# A minibinder against a Bacillales cation transporter

## The starting design and how it sits

The starting design is an 89-residue helical minibinder that rests its helices 4, 5 and 6 against a cation transporter from Bacillales, whose sequence here may be a single domain. Every structure and outcome below comes from a model's prediction, and none has been measured.

Target sequence: MITAKMIVQNMKTEQDKQKVDAVLHDVWGVRQVEADLTTKEVLISYNENAASLHDFEQAIIDCGYQLAPQAE

Starting binder: SSMTQREIFERLRRLSPEVYERLRRIFEEYGISFEAVLEVPADGDLRDALDNVFEWLKENRPEAHERIRKGNLLGKLMMTAAKILEAAQ

A model of the two together, with the target as the first chain:
Amino acid sequence: MITAKMIVQNMKTEQDKQKVDAVLHDVWGVRQVEADLTTKEVLISYNENAASLHDFEQAIIDCGYQLAPQAE
Amino acid sequence: SSMTQREIFERLRRLSPEVYERLRRIFEEYGISFEAVLEVPADGDLRDALDNVFEWLKENRPEAHERIRKGNLLGKLMMTAAKILEAAQ
């Protein structure tokens, strides 16, 4: 089980938050999704044997949102 | 009230032969015996049971697990299967 954070830059409305939440819950292996409109932060917990962070990132991009670059 | 993996996949086969066959072929394409998948322990609810297949692959077929996770096709098919099975309840 891994916890990760993403910054969804253009998640502005409650409807955006609900859409982001729904698409992330549609990735197999997700356990928890917590999105914050103020900070643009989305926290996920997931089974790393079933999914990777890339899968969640791609789901967000595919539904039309932008991610902040991750620091290395 | 837990179903075995065999019972889960038999129900899926009745509800959607196409999704069942896609899952069976993916396992066999990556060298994973589908009969072995059907014997994976199925503790918990439906989603826990299907998630155990990924855990079993990691522990018992680690090279196949690494390859099959690229592109997320197995995960997408498992989600489709779970939704079909849940809609029929």

The binder's Arg47, Leu50, Asp51, Phe54, Met78, Met79 and Ala82 gather around Trp28, on a target loop. Binder helices 4 and 5 meet a second target loop, which runs from Asn47 to Ser52. On helix 6, the binder's Lys83 forms a salt bridge with target Asp26, and its Asn72 touches target Asp55.

Every substitution is in the binder, and each variant is built from and compared with the best design so far.

## The target's two loops

Binder Arg47, on helix 4, lies against target Trp28. If we swap in R47Q, does the modelled binder hold on any differently?

Yes, it is predicted to lose much of its hold. The variant has no reliable pose, so its contacts cannot be read. Arginine can lay a long chain and a flat, charged tip against an indole ring, and the shorter, neutral glutamine probably cannot replace that.

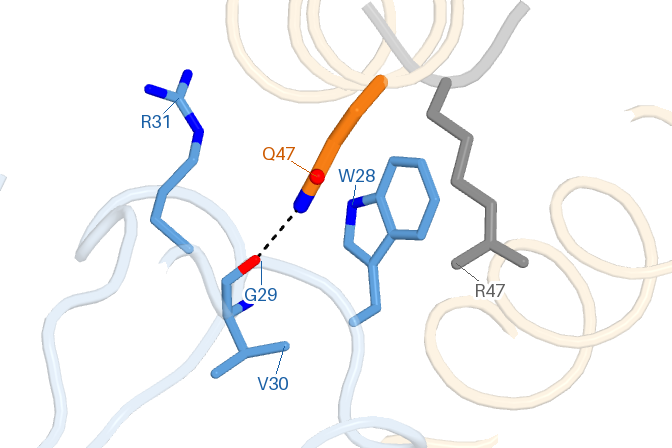
R47Q beside target Trp28, Gly29, Val30 and Arg31, with the old side chain gray, the new one orange and the target's residues blue. Dashes in these pictures mark polar contacts in a single prediction; the text goes by what most predictions agree on, which may be fewer bonds.

Binder Arg69, on helix 5, touches target Ala50 and hydrogen-bonds to the backbone of Ala51. Does R69W cost any predicted binding?

Yes, binding is expected to fall. The model no longer places the binder with confidence. A broad, rigid indole may fit poorly where a slender chain could bend along the loop.

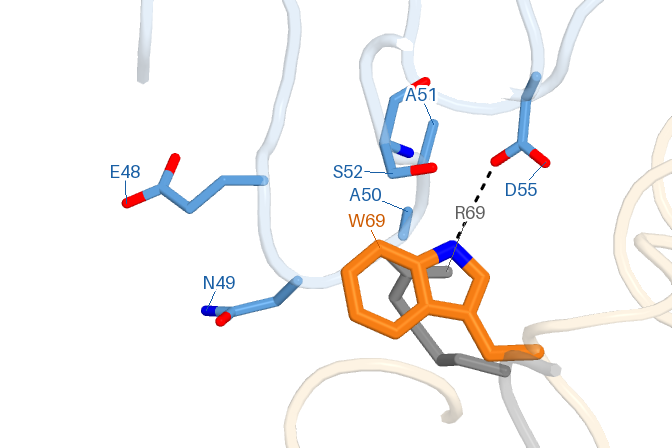
R69W with the target's Glu48 to Ser52 and Asp55.

Binder Leu50, on helix 4, presses against target Trp28. Is L50E expected to increase affinity?

No, a large decrease is expected, and no dependable pose emerges. Glutamate would have to shed water to sit against the ring, likely with nothing to compensate its charge.

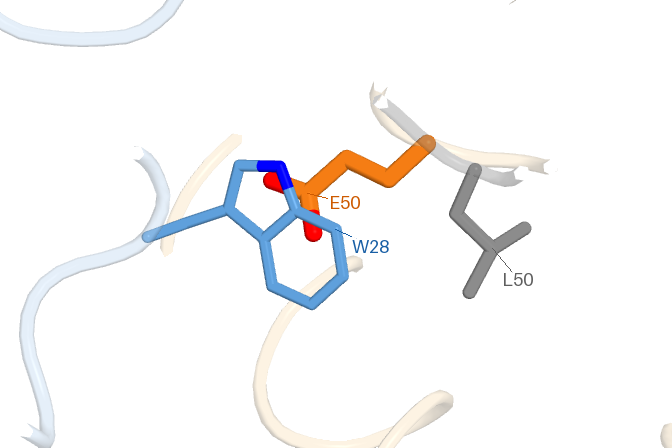
L50E near target Trp28, with the variant laid onto the earlier design's pose.

Binder Met79, on helix 6, touches both Asp26 and Trp28 of the target. If the best design so far acquires M79W, which way would predicted binding move?

Sharply downward, most likely. The placement of the binder becomes uncertain. Methionine is narrow and adaptable, and a second tryptophan may crowd the space that the target's own needs.

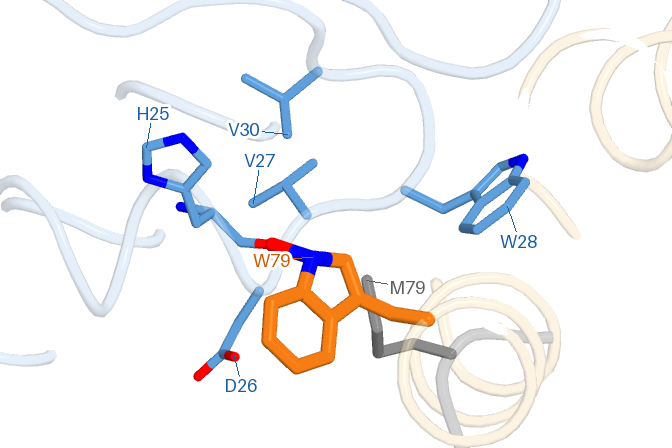
M79W with target His25, Asp26, Val27, Trp28 and Val30.

Binder Asp51, on helix 4, hydrogen-bonds to target Trp28 and Asn47, linking the two loops. Is modelled binding lost with D51F?

Yes, it is predicted to decline, and the pose is too doubtful to interpret. Phenylalanine cannot accept those hydrogen bonds and is much bulkier, and either difference could be responsible.

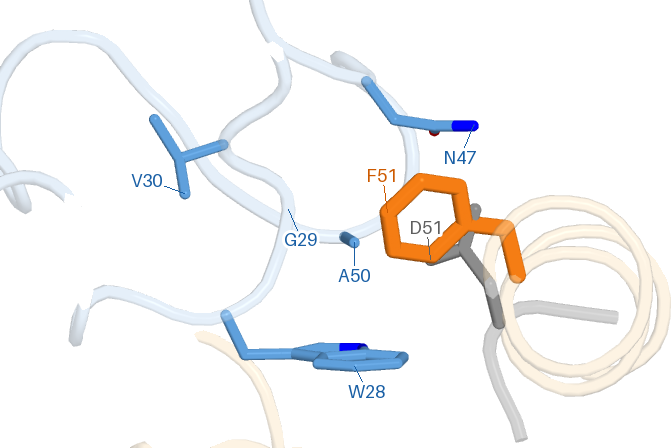
D51F with target Trp28, Gly29, Val30, Asn47 and Ala50.

Binder Phe54, on helix 4, also spans the loops, touching target Trp28, Asn49 and Ala50. With F54Y swapped in, does the predicted hold change?

Not really; it stays about the same. Tyrosine touches the same residues, although binder Glu55 and His65 no longer nestle against target Asn49. The shared ring seems to do the work, with no evident benefit from the hydroxyl. The starting design remains the best design so far.

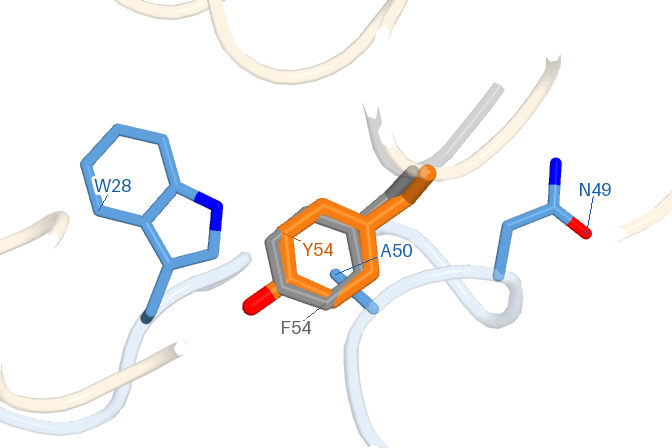
F54Y with target Trp28, Asn49 and Ala50.

## Helix 2 and the interface's polar edge

Binder Ile26, on helix 2, has no lasting contact with the target. Does I26F cost anything in computed binding?

No, a gain is predicted, and the substitution is carried forward. Phe26 does not engage the target either, though binder Arg69 now brushes target Asn49. The larger side chain might adjust how the binder's helices fit together, but the contacts do not establish a cause.

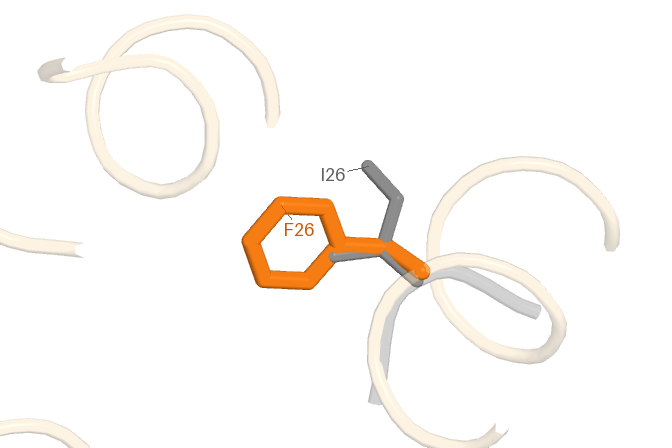
I26F, with no target residue close enough to be drawn.

In the best design so far, binder Glu55, on helix 4, hydrogen-bonds to target Asn49. Is E55D expected to raise affinity?

Yes, an increase is expected, and E55D joins I26F. The binder's new Asp55 hydrogen-bonds to both Asn47 and Asn49 of the target, and binder Asp51 settles against that Asn47. Binder Lys58 trades its hydrogen bond to Asn49 for simple contact, while Arg69 slips away from target Ala51. Aspartate keeps the charge on a shorter arm, which plausibly holds it more steadily between the target's amides.

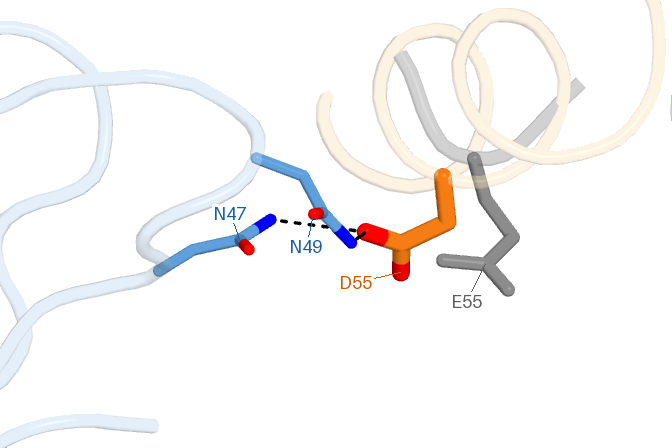
E55D with target Asn47 and Asn49.

Binder Lys70, on helix 5, makes no steady contact with the target. Suppose the best design so far takes on K70E: where would predicted binding go?

Probably nowhere; it stays flat. Glu70 also stays clear of the target, and although neighboring Arg69 gains a hydrogen bond to the backbone of target Ala51, no net benefit follows. Charge here appears to matter little, and Lys70 is kept.

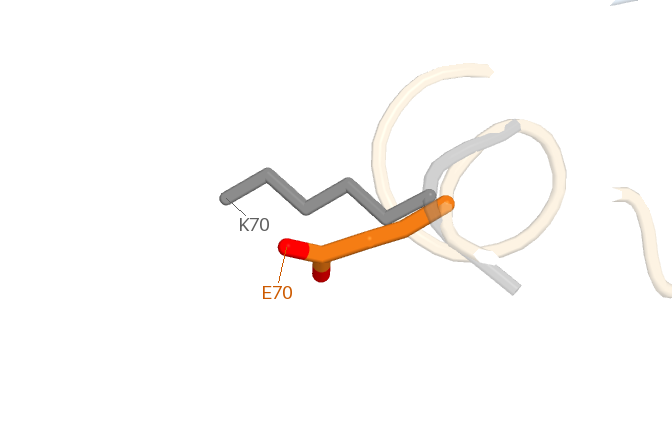
K70E, with no target residue near enough to show.

## Binder positions 47 and 69

Binder Arg47 still lies against target Trp28. Is predicted binding lost with R47N?

Yes, it declines in the model, so arginine stays. The binder's asparagine does touch Trp28, which suggests that contact alone is insufficient. As with glutamine, the missing length or positive charge is the likely cause, though these variants cannot separate the two.

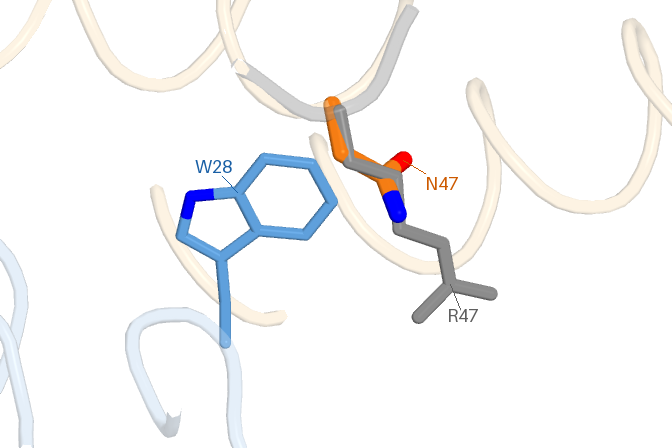
R47N beside target Trp28.

Binder Arg69 by now only grazes target Glu48, Asn49, Ala51, Ser52 and Asp55. If we swap in R69M, does the modelled grip change?

Yes, the binder is predicted to hold on better, and R69M is carried forward with I26F and E55D. Met69 lies along target Asn49, Ala50 and Ala51, while binder Asn72 loses touch with target Asp55. A flexible, nonpolar chain probably suits the alanines without the cost of pulling a charge out of water. Tryptophan's result, on the starting design, suggests that shape matters as well as hydrophobicity.

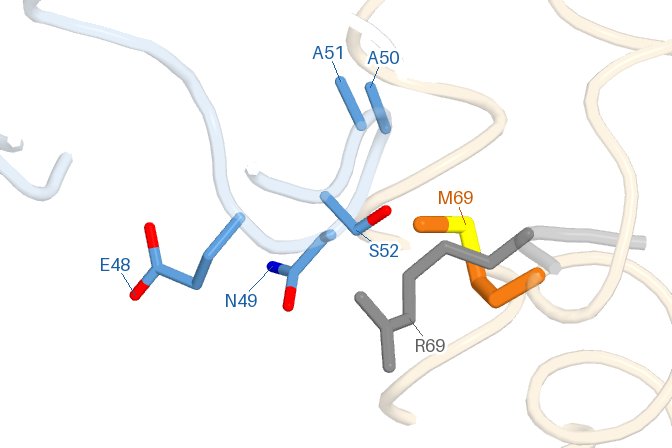
R69M with target Glu48, Asn49, Ala50, Ala51 and Ser52.

## Helix 2 and the binder's loops

Binder Arg25, on helix 2, has no persistent target contact. Does R25K carry a predicted cost?

No, binding is expected to hold. Lysine keeps the positive charge and likewise stays off the target, so the interface probably sees little difference. The substitution is not adopted.

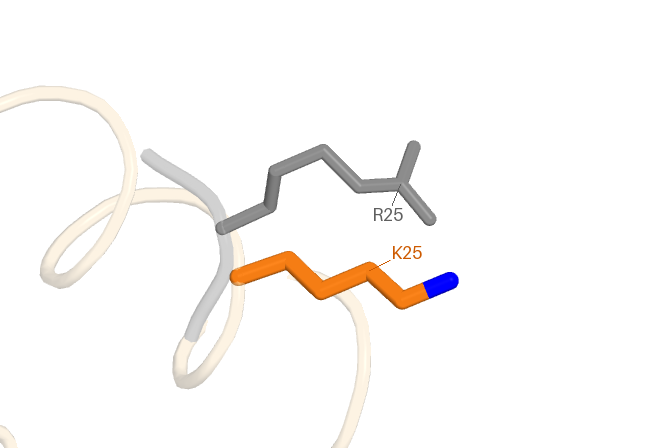
R25K, with no target residue in drawing range.

Binder Met3 sits in a loop near the start of the chain, without steady target contact. Is M3R expected to increase affinity?

No, essentially no change is expected. Arg3 finds no partner on the target, which probably explains why the added charge makes no difference. Met3 stays.

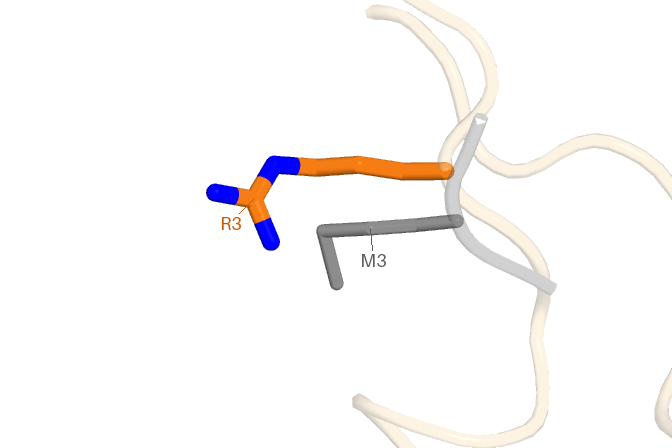
M3R, with no target residue close enough to appear.

Binder Val40, in another loop, is also out of regular contact with the target. Which way would V40I move predicted binding?

Most likely neither way. Isoleucine adds a single carbon and gains no lasting contact, and the binder seems simply to accommodate it. Val40 is retained.

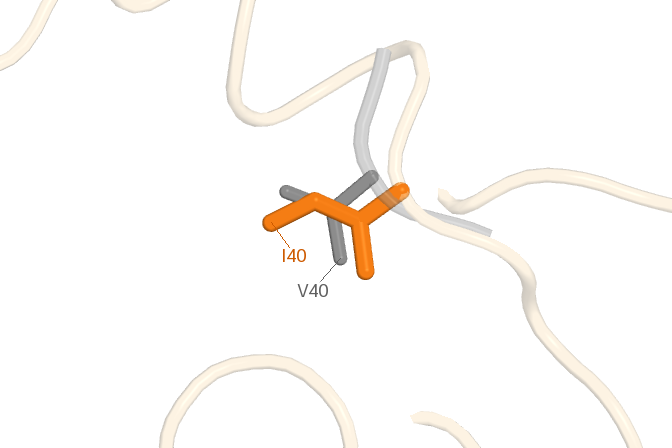
V40I, with no target residue near enough to be drawn.

## The pocket around target Trp28

Binder Phe54 continues to touch target Trp28, Asn49 and Ala50. Is computed binding lost with F54L?

Yes, a steep decline is predicted. Leucine reaches only Ala50, letting go of Trp28 and Asn49. Since tyrosine was tolerated, the position appears to need an aromatic ring broad enough to span both loops.

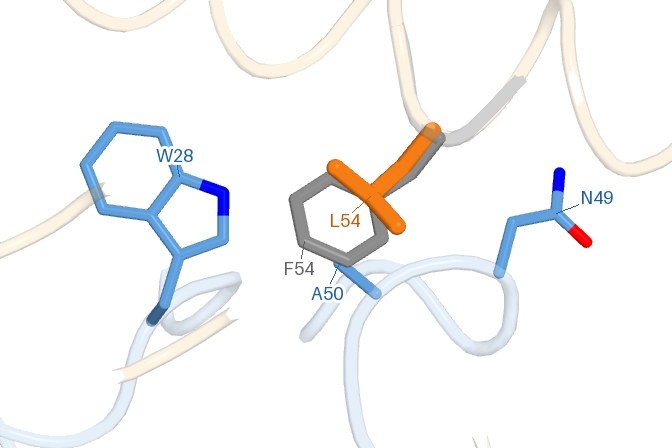
F54L with target Trp28, Asn49 and Ala50.

Binder Leu50 rests against target Trp28. Does swapping in L50M alter the predicted hold?

Not really; it is much as before, and leucine is kept. Methionine maintains the contact with Trp28. Set beside the glutamate variant, this suggests that nonpolar character matters more here than exact shape.

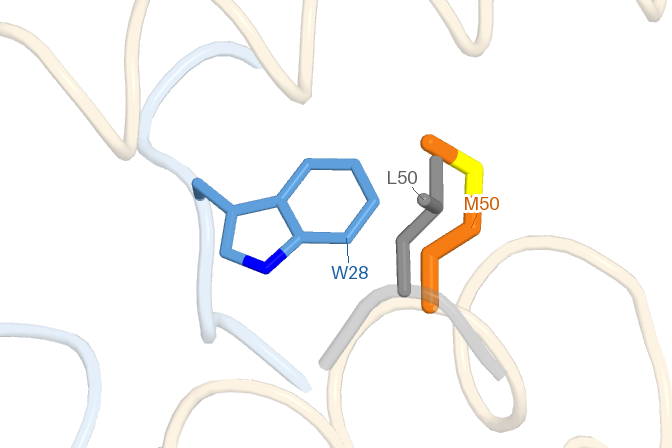
L50M beside target Trp28.

Binder Met79 lies against target Asp26 and Trp28. Does M79K cost any binding in the model?

Yes, a loss is predicted, so methionine stays. Lysine keeps both contacts, adds a salt bridge to Asp26 and hydrogen-bonds to the backbone of target His25. Those bonds may not repay the cost of partly burying a charge beside Trp28, especially with binder Lys83 already paired with Asp26. Together with the tryptophan variant, this points to a site for a slim, uncharged chain.

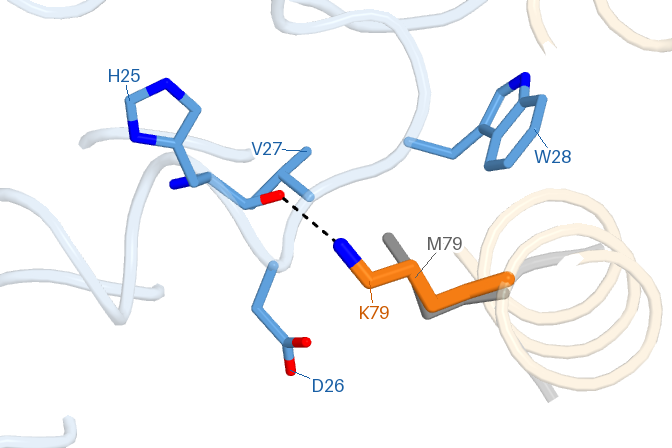
M79K with target His25, Asp26, Val27 and Trp28.

## The resulting design

The best design overall is I26F+E55D+R69M. It is predicted to bind far better than the starting design, and its interface is modelled with confidence.

Final binder: SSMTQREIFERLRRLSPEVYERLRRFFEEYGISFEAVLEVPADGDLRDALDNVFDWLKENRPEAHERIMKGNLLGKLMMTAAKILEAAQ

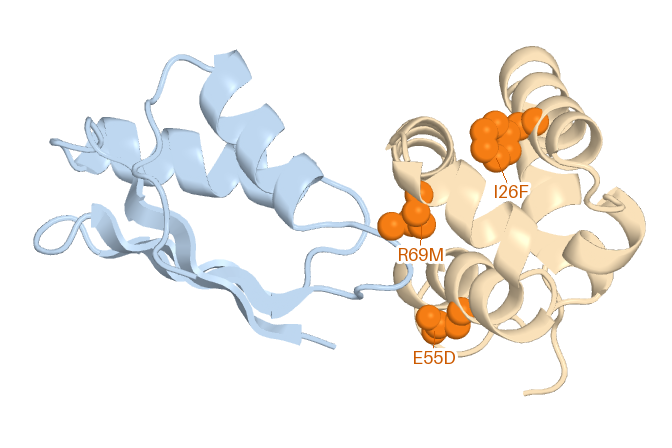
The whole final complex, with the target pale blue, the binder pale orange and the side chains changed by I26F+E55D+R69M as orange spheres.

## What this target wants from a binder

The predictions favor a close, largely nonpolar pocket for target Trp28. On the binder, that means arginine at 47, leucine or methionine at 50, phenylalanine or tyrosine at 54, and methionine at 79. Binder Met78 and Ala82 complete the pocket and Lys83 pairs with target Asp26, though none of these was varied.

At the target's other loop, the predictions favor short carboxylates at binder positions 51 and 55 to bond with Asn47 and Asn49, and a flexible nonpolar chain at 69 to cover Ala50 and Ala51. Binder Lys58 and His65, also unvaried, flank Asn49. Away from the target, phenylalanine is preferred at binder position 26 for reasons that remain unclear, while the substitutions tried at 3, 25, 40 and 70 make little difference.

The predictions disfavor glutamate at binder position 50, lysine at 79, short amides at 47, a leucine in place of the ring at 54, and bulky aromatics at 51, 69 or 79. Around Trp28 in particular, they favor a good fit over additional polar bonds.